Nanobody edits against a CdiI immunity protein domain

The nanobody covered a surface of helices and adjoining loops, rich in aromatic side chains and edged with polar ones, on a CdiI immunity protein domain-containing protein from Micromonosporaceae. All structures and statements about binding here came from computation, not from experiment.

Target sequence: MTNSTEFEEAFTDFVRSTGRWRDCGPESLTRRWADFVDECVRGYDRDGGDYFNDLTARDALEKALRNPGLAGFDEMRSLAAAVAMADEEFKAELRPNAFLNFPESEWWVRGIVRRAGPRLAEYLRRNFNIEIDAI

Starting nanobody, numbered sequentially rather than by an antibody scheme: DVQLVESGGGLVQPGGSLRLSCAASGDTSYILSMGWYRQAPGKQRELVATINIAVSTKYADSVKGRFTISRDNAKNTVYLQMNSLRPEDTAVYYCNALRITGGGKERDYWGQGTLVTVSS

Backbone model:
């Protein structure tokens, strides 16, 4: 039987080993992703650099979800369920396949929000010739 | 950090062709754009071609129809196919990558350059 301290340490150690230094625990990383999704639902109001940097939380979660070394912890089921809920909300905001350079498996970075605040909208138009609804 | 290594430069006669390659290695996550710039002696470095994560391309007017940029997503490698080369294409060609780094900041990375000489 595993306990939450053992899981938290194993998860955190793994996430840090991938090069991430902030929000590396299971609760904090999952919250970081959910909070980003909530920002997107309301209309993401930061710059394009911030947007892509915020997506790195989901990269880290994907690596953890695919790590066989973590799969034995029962806590991974609850974490996967929380991530899946946030993912469903985010997918509803996305236009898929905006950034074809990314593989289909990395759907969160391959798609782009359909609407956002003016800074992200301008960044996308300027850098990628992509038009979204500015709000 | 990111390292960019160019290859494929050389000496070629007018009307000839060359294919440049640029491979990115190191921390290649979130490279949003890659491309080629060139610098002839005594001139400023100028854009030749770029390709971004939306697979959108941009070309300098002087090379449109003659040069084609492409990329291999799996290898973080971009190519510049240069056809119908002219003496004015003579320059050192530099690979560039634009990456989002920690804190959401944009950073440009540059290769060492590869010399292309178009001469009889």
């Amino acid at each position: 039987m595993t306990n939450s301290t053992e899981f938290e340490e194993a998860f955190t150690d793994f996430v840090r080993s991938t090069g991430r230094w902030r929000d590396c625990g299971p609760e904090s990383l999952t919250r970081r992703w959910a909070d980003f999704v909530d920002e997107c639902v309301r209309g993401y109001d930061r710059d394009g650099g911030d947007y892509f940097n915020d997506l790195t939380a989901r990269d880290a979660l994907e690596k953890a979800l695919r790590n066989p070394g973590l799969a034995g912890f029962d806590e991974m089921r609850s974490l996967a369920a929380a991530v899946a809920m946030a993912d469903e909300e985010f997918k509803a905001e996305l236009r898929p396949n905006a950034f074809l350079n990314f593989p289909e498996s990395e759907w969160w970075v391959r798609g782009i929000v359909r609407r956002a605040g003016p800074r992200l909208a301008e960044y996308l138009r300027r850098n990628f010739n992509i038009e979204i609804d500015a709000i | 950090d990111v390292q960019l290594v160019e290859s494929g430069g050389g000496l070629v006669q007018p009307g000839g062709s060359l294919r440049l390659s640029c491979a990115a290695s190191g921390d290649t996550s979130y490279i949003l754009s890659m491309g080629w710039y060139r610098q002839a002696p005594g001139k400023q470095r100028e854009l030749v071609a770029t390709i971004n994560i939306a697979v959108s391309t941009k070309y300098a007017d002087s090379v449109k129809g003659r040069f084609t940029i492409s990329r291999d997503n799996a290898k973080n490698t971009v190519y510049l196919q240069m056809n119908s080369l002219r003496p004015e294409d003579t320059a050192v060609y530099y690979c560039n990558a634009l990456r989002i780094t920690g804190g959401g900041k944009e950073r440009d990375y540059w290769g060492q350059g590869t010399l292309v000489t178009v001469s009889s």

At the start, binder Y30 in CDR1 lay against target F52, T56 and V109 and hydrogen bonded to D59. CDR2 met the target's F99 to F102 loop and F128, while CDR3 reached target F52 and Y123. Each mutant was made from, and compared with, the best design up to then, called the working design.

N52->G/I53->L in CDR2 was predicted to impair binding severely, and no reliable pose emerged. Binder N52 had hydrogen bonded to the backbone of target N127, and I53 had nestled among target F52, F99, F102 and F128. Glycine removes the bonding side chain and leucine moves the branch point, so either could have unsettled the loop.

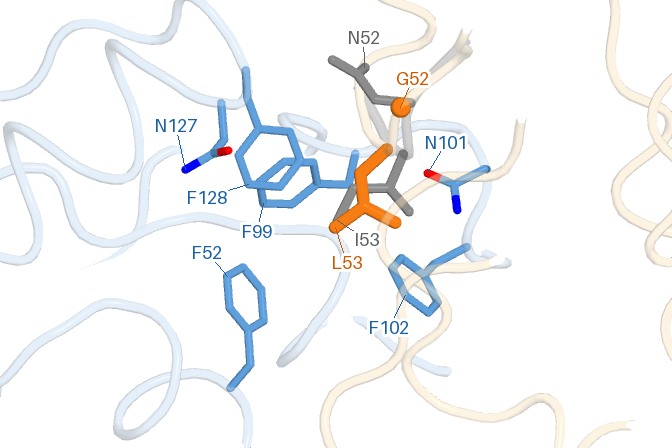
N52->G/I53->L near target F52, F99, F102, N127 and F128, with old side chains gray, new ones orange and target residues blue. These views use one predicted model apiece and draw its polar contacts as dashes; a bond that most other predictions lack is treated as absent in the text.

T101->V in CDR3 was predicted to improve binding and entered the working design. It replaced a hydroxyl with a methyl group, but both residues only grazed target N53, so the contacts did not explain the gain.

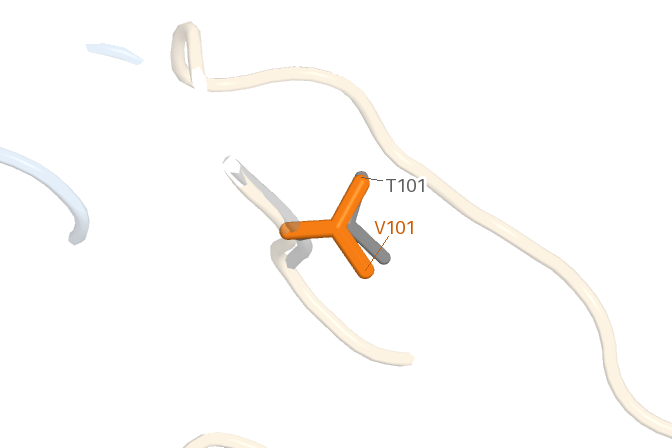
T101->V, with no target residue close enough to be drawn.

With S56->I/G104->H, predicted binding was sharply impaired. In CDR2, I56 gained contact with target F128 and N129, while H104 in CDR3 lost glycine's faint touch on target G49 and D50. Binder Y30 and N52 gained hydrogen bonds, but L32 lost target F128 and I53 lost its backbone bond to target N101. The added bulk may have shifted the nanobody off its central contacts.

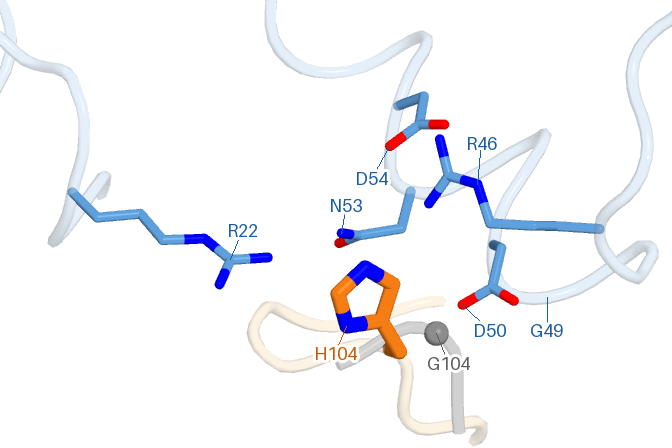
G104->H beside target G49, D50, N53 and D54.

L32->W/A54->F/V55->N was predicted to impair binding greatly and could not be placed with confidence. Binder L32 in CDR1 had touched target F52 and F128, while in CDR2, A54 had touched target F99 and F128 and V55 had met L100. Crowding by the new rings was plausible, as was the loss of valine's nonpolar contact.

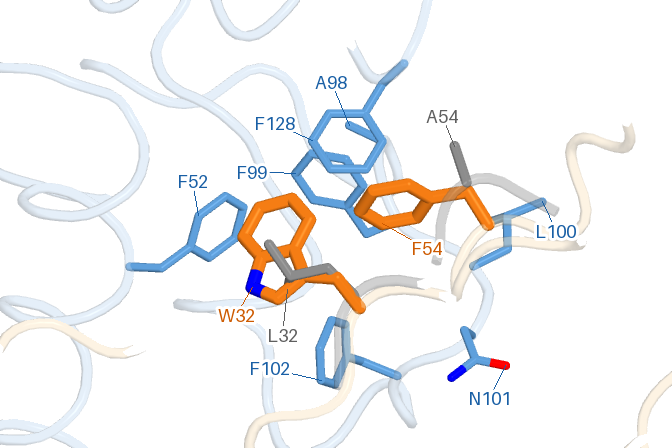
L32->W and A54->F, laid onto the earlier pose, near target F52, F99, F102 and F128.

A large impairment of binding was predicted for N52->Q/G102->A/E106->D, which had no dependable pose. Lengthening binder N52 could have misplaced the amide that bonded to target N127, and shortening E106 in CDR3 could have put target Y123 out of reach. Binder G102 had only brushed target N53. Even conservative edits can change hydrogen bond geometry.

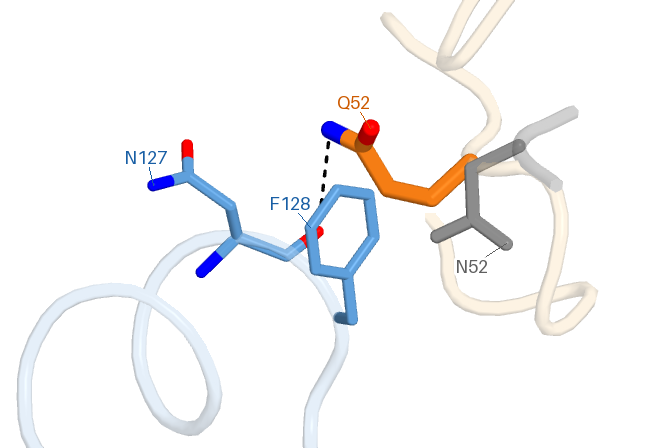
N52->Q beside target N127 and F128.

I53->R/A54->F was predicted to impair binding heavily, leaving no credible pose. It put a charge where isoleucine had sat among the target's phenylalanines, and a ring where alanine had fitted against target F99 and F128. Both seemed poor matches for a close, nonpolar site.

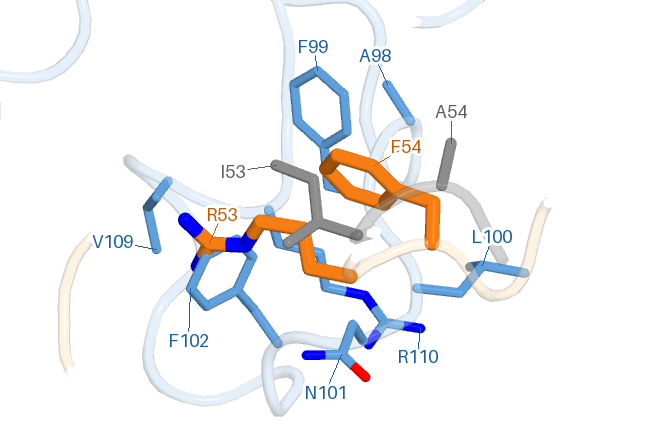
I53->R/A54->F, laid onto the earlier pose, near target F99, L100, N101 and F102.

I53->M/G103->T was predicted to impair binding. M53 kept the aromatic contacts and backbone bonds but lost side-chain packing with target N101, and T103 in CDR3 stayed marginal beside target D50 and N53. Binder G102 gained a backbone bond to target N53, yet binder L32 and I100 both left target F52, which may have been the greater cost.

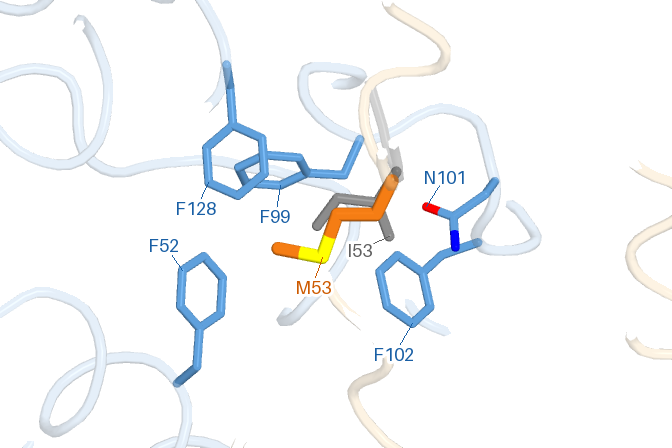
I53->M among target F52, F99, N101, F102 and F128.

For I53->V/G102->R, the prediction was improved binding, and both edits were carried forward. V53 gave up target F52 but held F99, N101, F102 and F128, along with the backbone bonds to target L100 and N101. Binder R102 reached target W21, whose ring offers a good surface for arginine. Binder N52 and framework N73 also gained hydrogen bonds, to target N101 and L100 respectively. A better-seated CDR2, the new CDR3 contact or both could have helped.

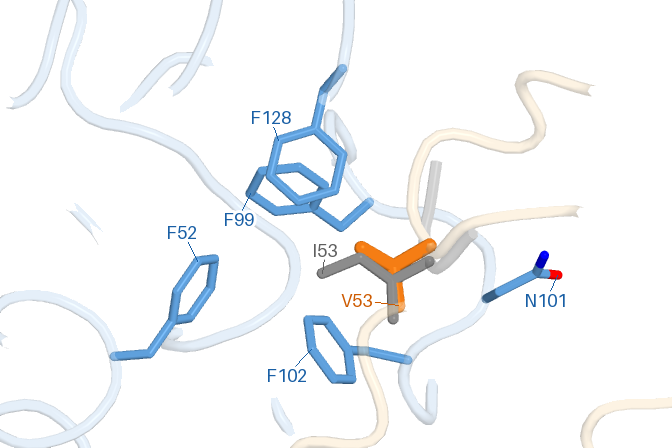
I53->V among target F52, F99, N101, F102 and F128.

T28->I/S56->N/T57->L was predicted to improve binding and became the working design. Binder S56 had made no lasting contact in the preceding design, whereas N56 rested against target F128 and hydrogen bonded to its backbone, which the earlier isoleucine's side chain could not do. Binder positions 28 in CDR1 and 57 in CDR2 stayed clear of the target, making N56 the likeliest contributor, though it was not tested alone.

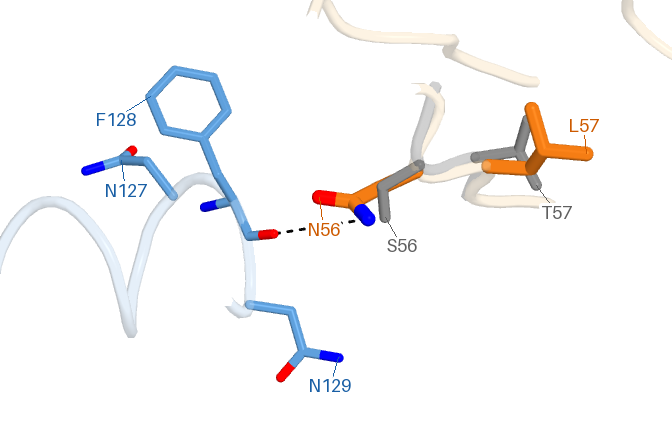
S56->N and T57->L near target N127, F128 and N129.

L32->H/A54->F/G103->E was predicted to impair binding badly and yielded no trustworthy pose. Polar histidine replaced a leucine lying against target F52, F102 and F128, phenylalanine again took alanine's place beside target F99, and glutamate brought a like charge near target D50. Any of these could have been responsible.

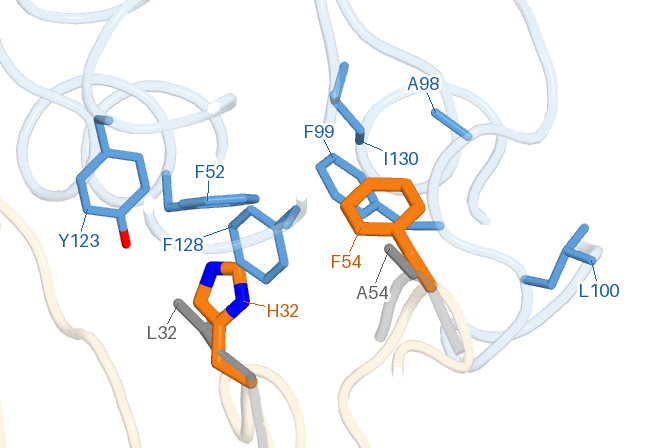
L32->H and A54->F, laid onto the earlier pose, near target F52, F99 and F128.

Predicted binding was greatly impaired by Y30->D/L32->H/G103->S, and the pose was uncertain. Binder Y30 had spanned target F52, L55, T56 and V109 while bonding to D59. Aspartate lacks that ring and would likely repel the carboxylate. H32 again put polarity among the target's aromatics, and S103 replaced a glycine with little contact to lose.

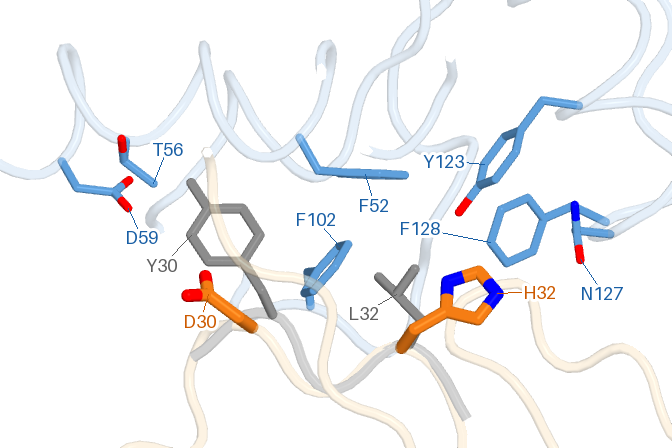
Y30->D and L32->H, laid onto the earlier pose, near target F52, T56, D59 and F128.

V53->S/G104->A was predicted to impair binding. S53 retained the backbone bonds and touched target F99 and F102, but no longer packed against N101 or F128. Binder A104 made fuller contact with target G49, D50 and N53 than glycine had. Serine probably left the hydrophobic site underfilled, although alanine could also have constrained CDR3.

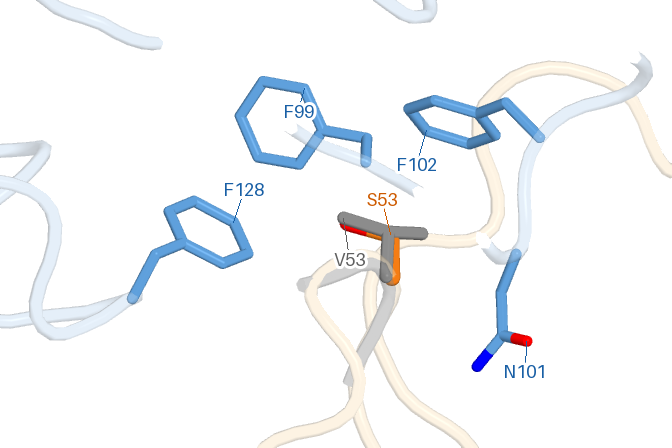
V53->S near target F99, N101, F102 and F128.

L32->F/G103->L was predicted to impair binding by a wide margin. Binder F32 met the same target phenylalanines as leucine had. L103 gained a backbone bond to target N53 and binder Y30 one to the backbone of target L55, while binder N73 lost its bond to target N101. These changes hardly explained so large a drop, though the bigger ring may have strained the fit.

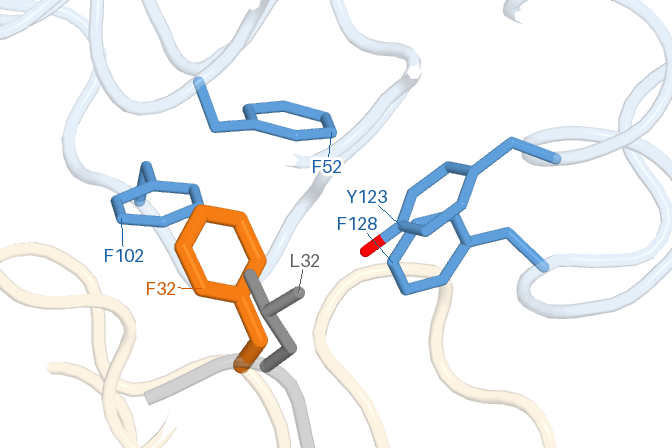
L32->F near target F52, F102, Y123 and F128.

The edits A54->N/R102->G were predicted to impair binding. Binder N54 added contact with target I130 and a bond to the backbone of F128, but binder N56 stopped packing against F128. Reverting to G102 gave up target W21. The loss was consistent with a useful arginine, with competition between the neighboring asparagines, or with both.

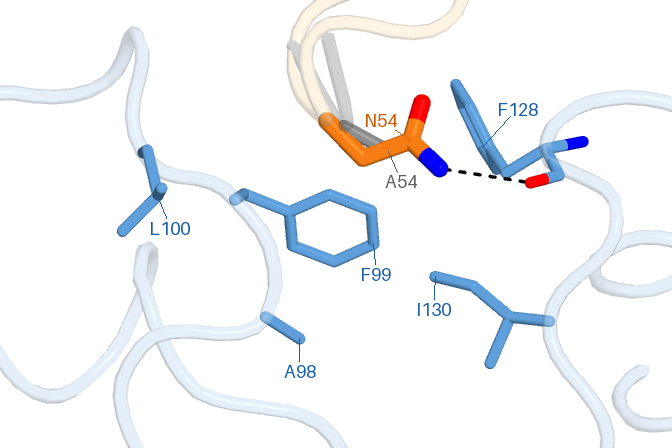
A54->N near target F99, L100, F128 and I130.

Y30->H/N52->I was predicted to impair binding drastically, with no convincing pose. Histidine probably fell short of tyrosine's reach to target D59, and isoleucine had no amide to offer the backbone of target N127. Both of the binder's polar anchors were thus altered at once.

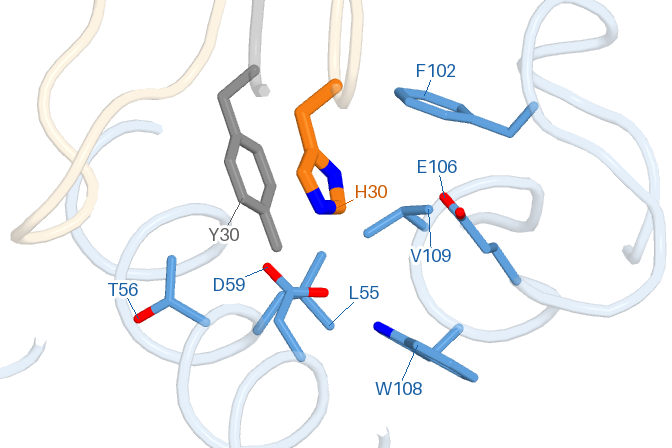
Y30->H near target L55, T56, D59 and V109.

G103->Y left predicted binding essentially unchanged and was not kept. The tyrosine lay against target W21, where glycine had only skimmed D50 and N53. Binder position 103 evidently had room for bulk, which cast more suspicion on L32->F in the earlier pair, but the added contact brought no clear benefit.

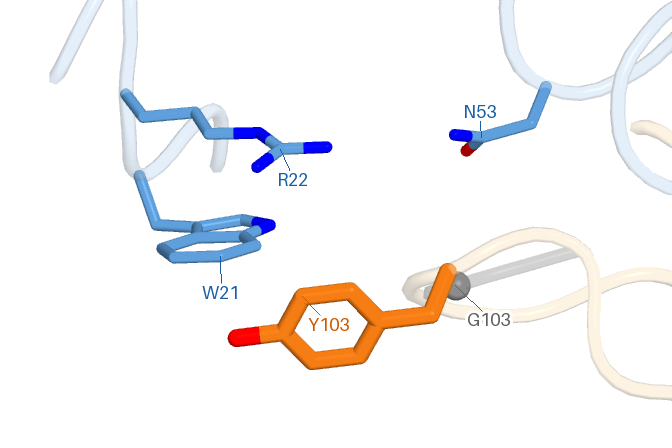
G103->Y near target W21, R22 and N53.

The best design overall carried T28->I/I53->V/S56->N/T57->L/T101->V/G102->R. It had a confidently modelled interface and was predicted to bind far better than the start.

Final sequence: DVQLVESGGGLVQPGGSLRLSCAASGDISYILSMGWYRQAPGKQRELVATINVAVNLKYADSVKGRFTISRDNAKNTVYLQMNSLRPEDTAVYYCNALRIVRGGKERDYWGQGTLVTVSS

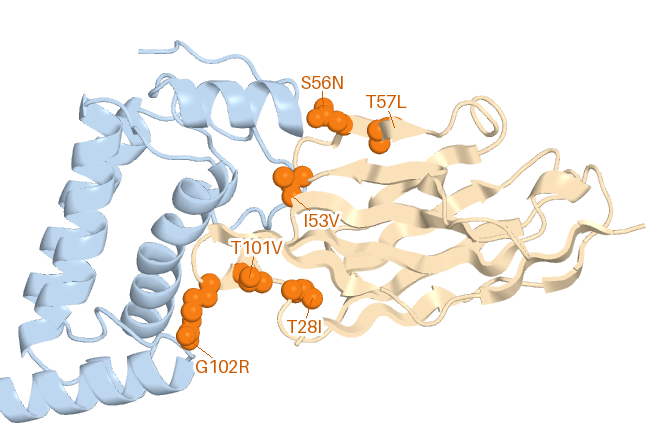
The whole final complex, with the target pale blue, the binder pale orange and side chains that differ from the start as orange spheres.

The predictions favored modest nonpolar side chains against the target's F52, F99, F102 and F128: leucine at binder position 32, valine at 53 and alanine at 54. Around them, they favored binder Y30 bonded to target D59, N52 and N56 bonded to the backbones of target N127 and F128, and V53 and framework N73 bonded to target L100 and N101. Framework R71 also touched target N101. In CDR3, the favored design set I100 against target F52 and R102 against W21, with valine at 101.

Most edits came in groups, so the cautions were less certain for any single residue. The predictions disfavored mutants that replaced binder Y30 or N52, put rings at 32 or 54, made 53 long, charged or polar, or enlarged G104. Extra contacts at the rim did not by themselves improve predicted binding, and the favored designs kept the fit against the aromatic center.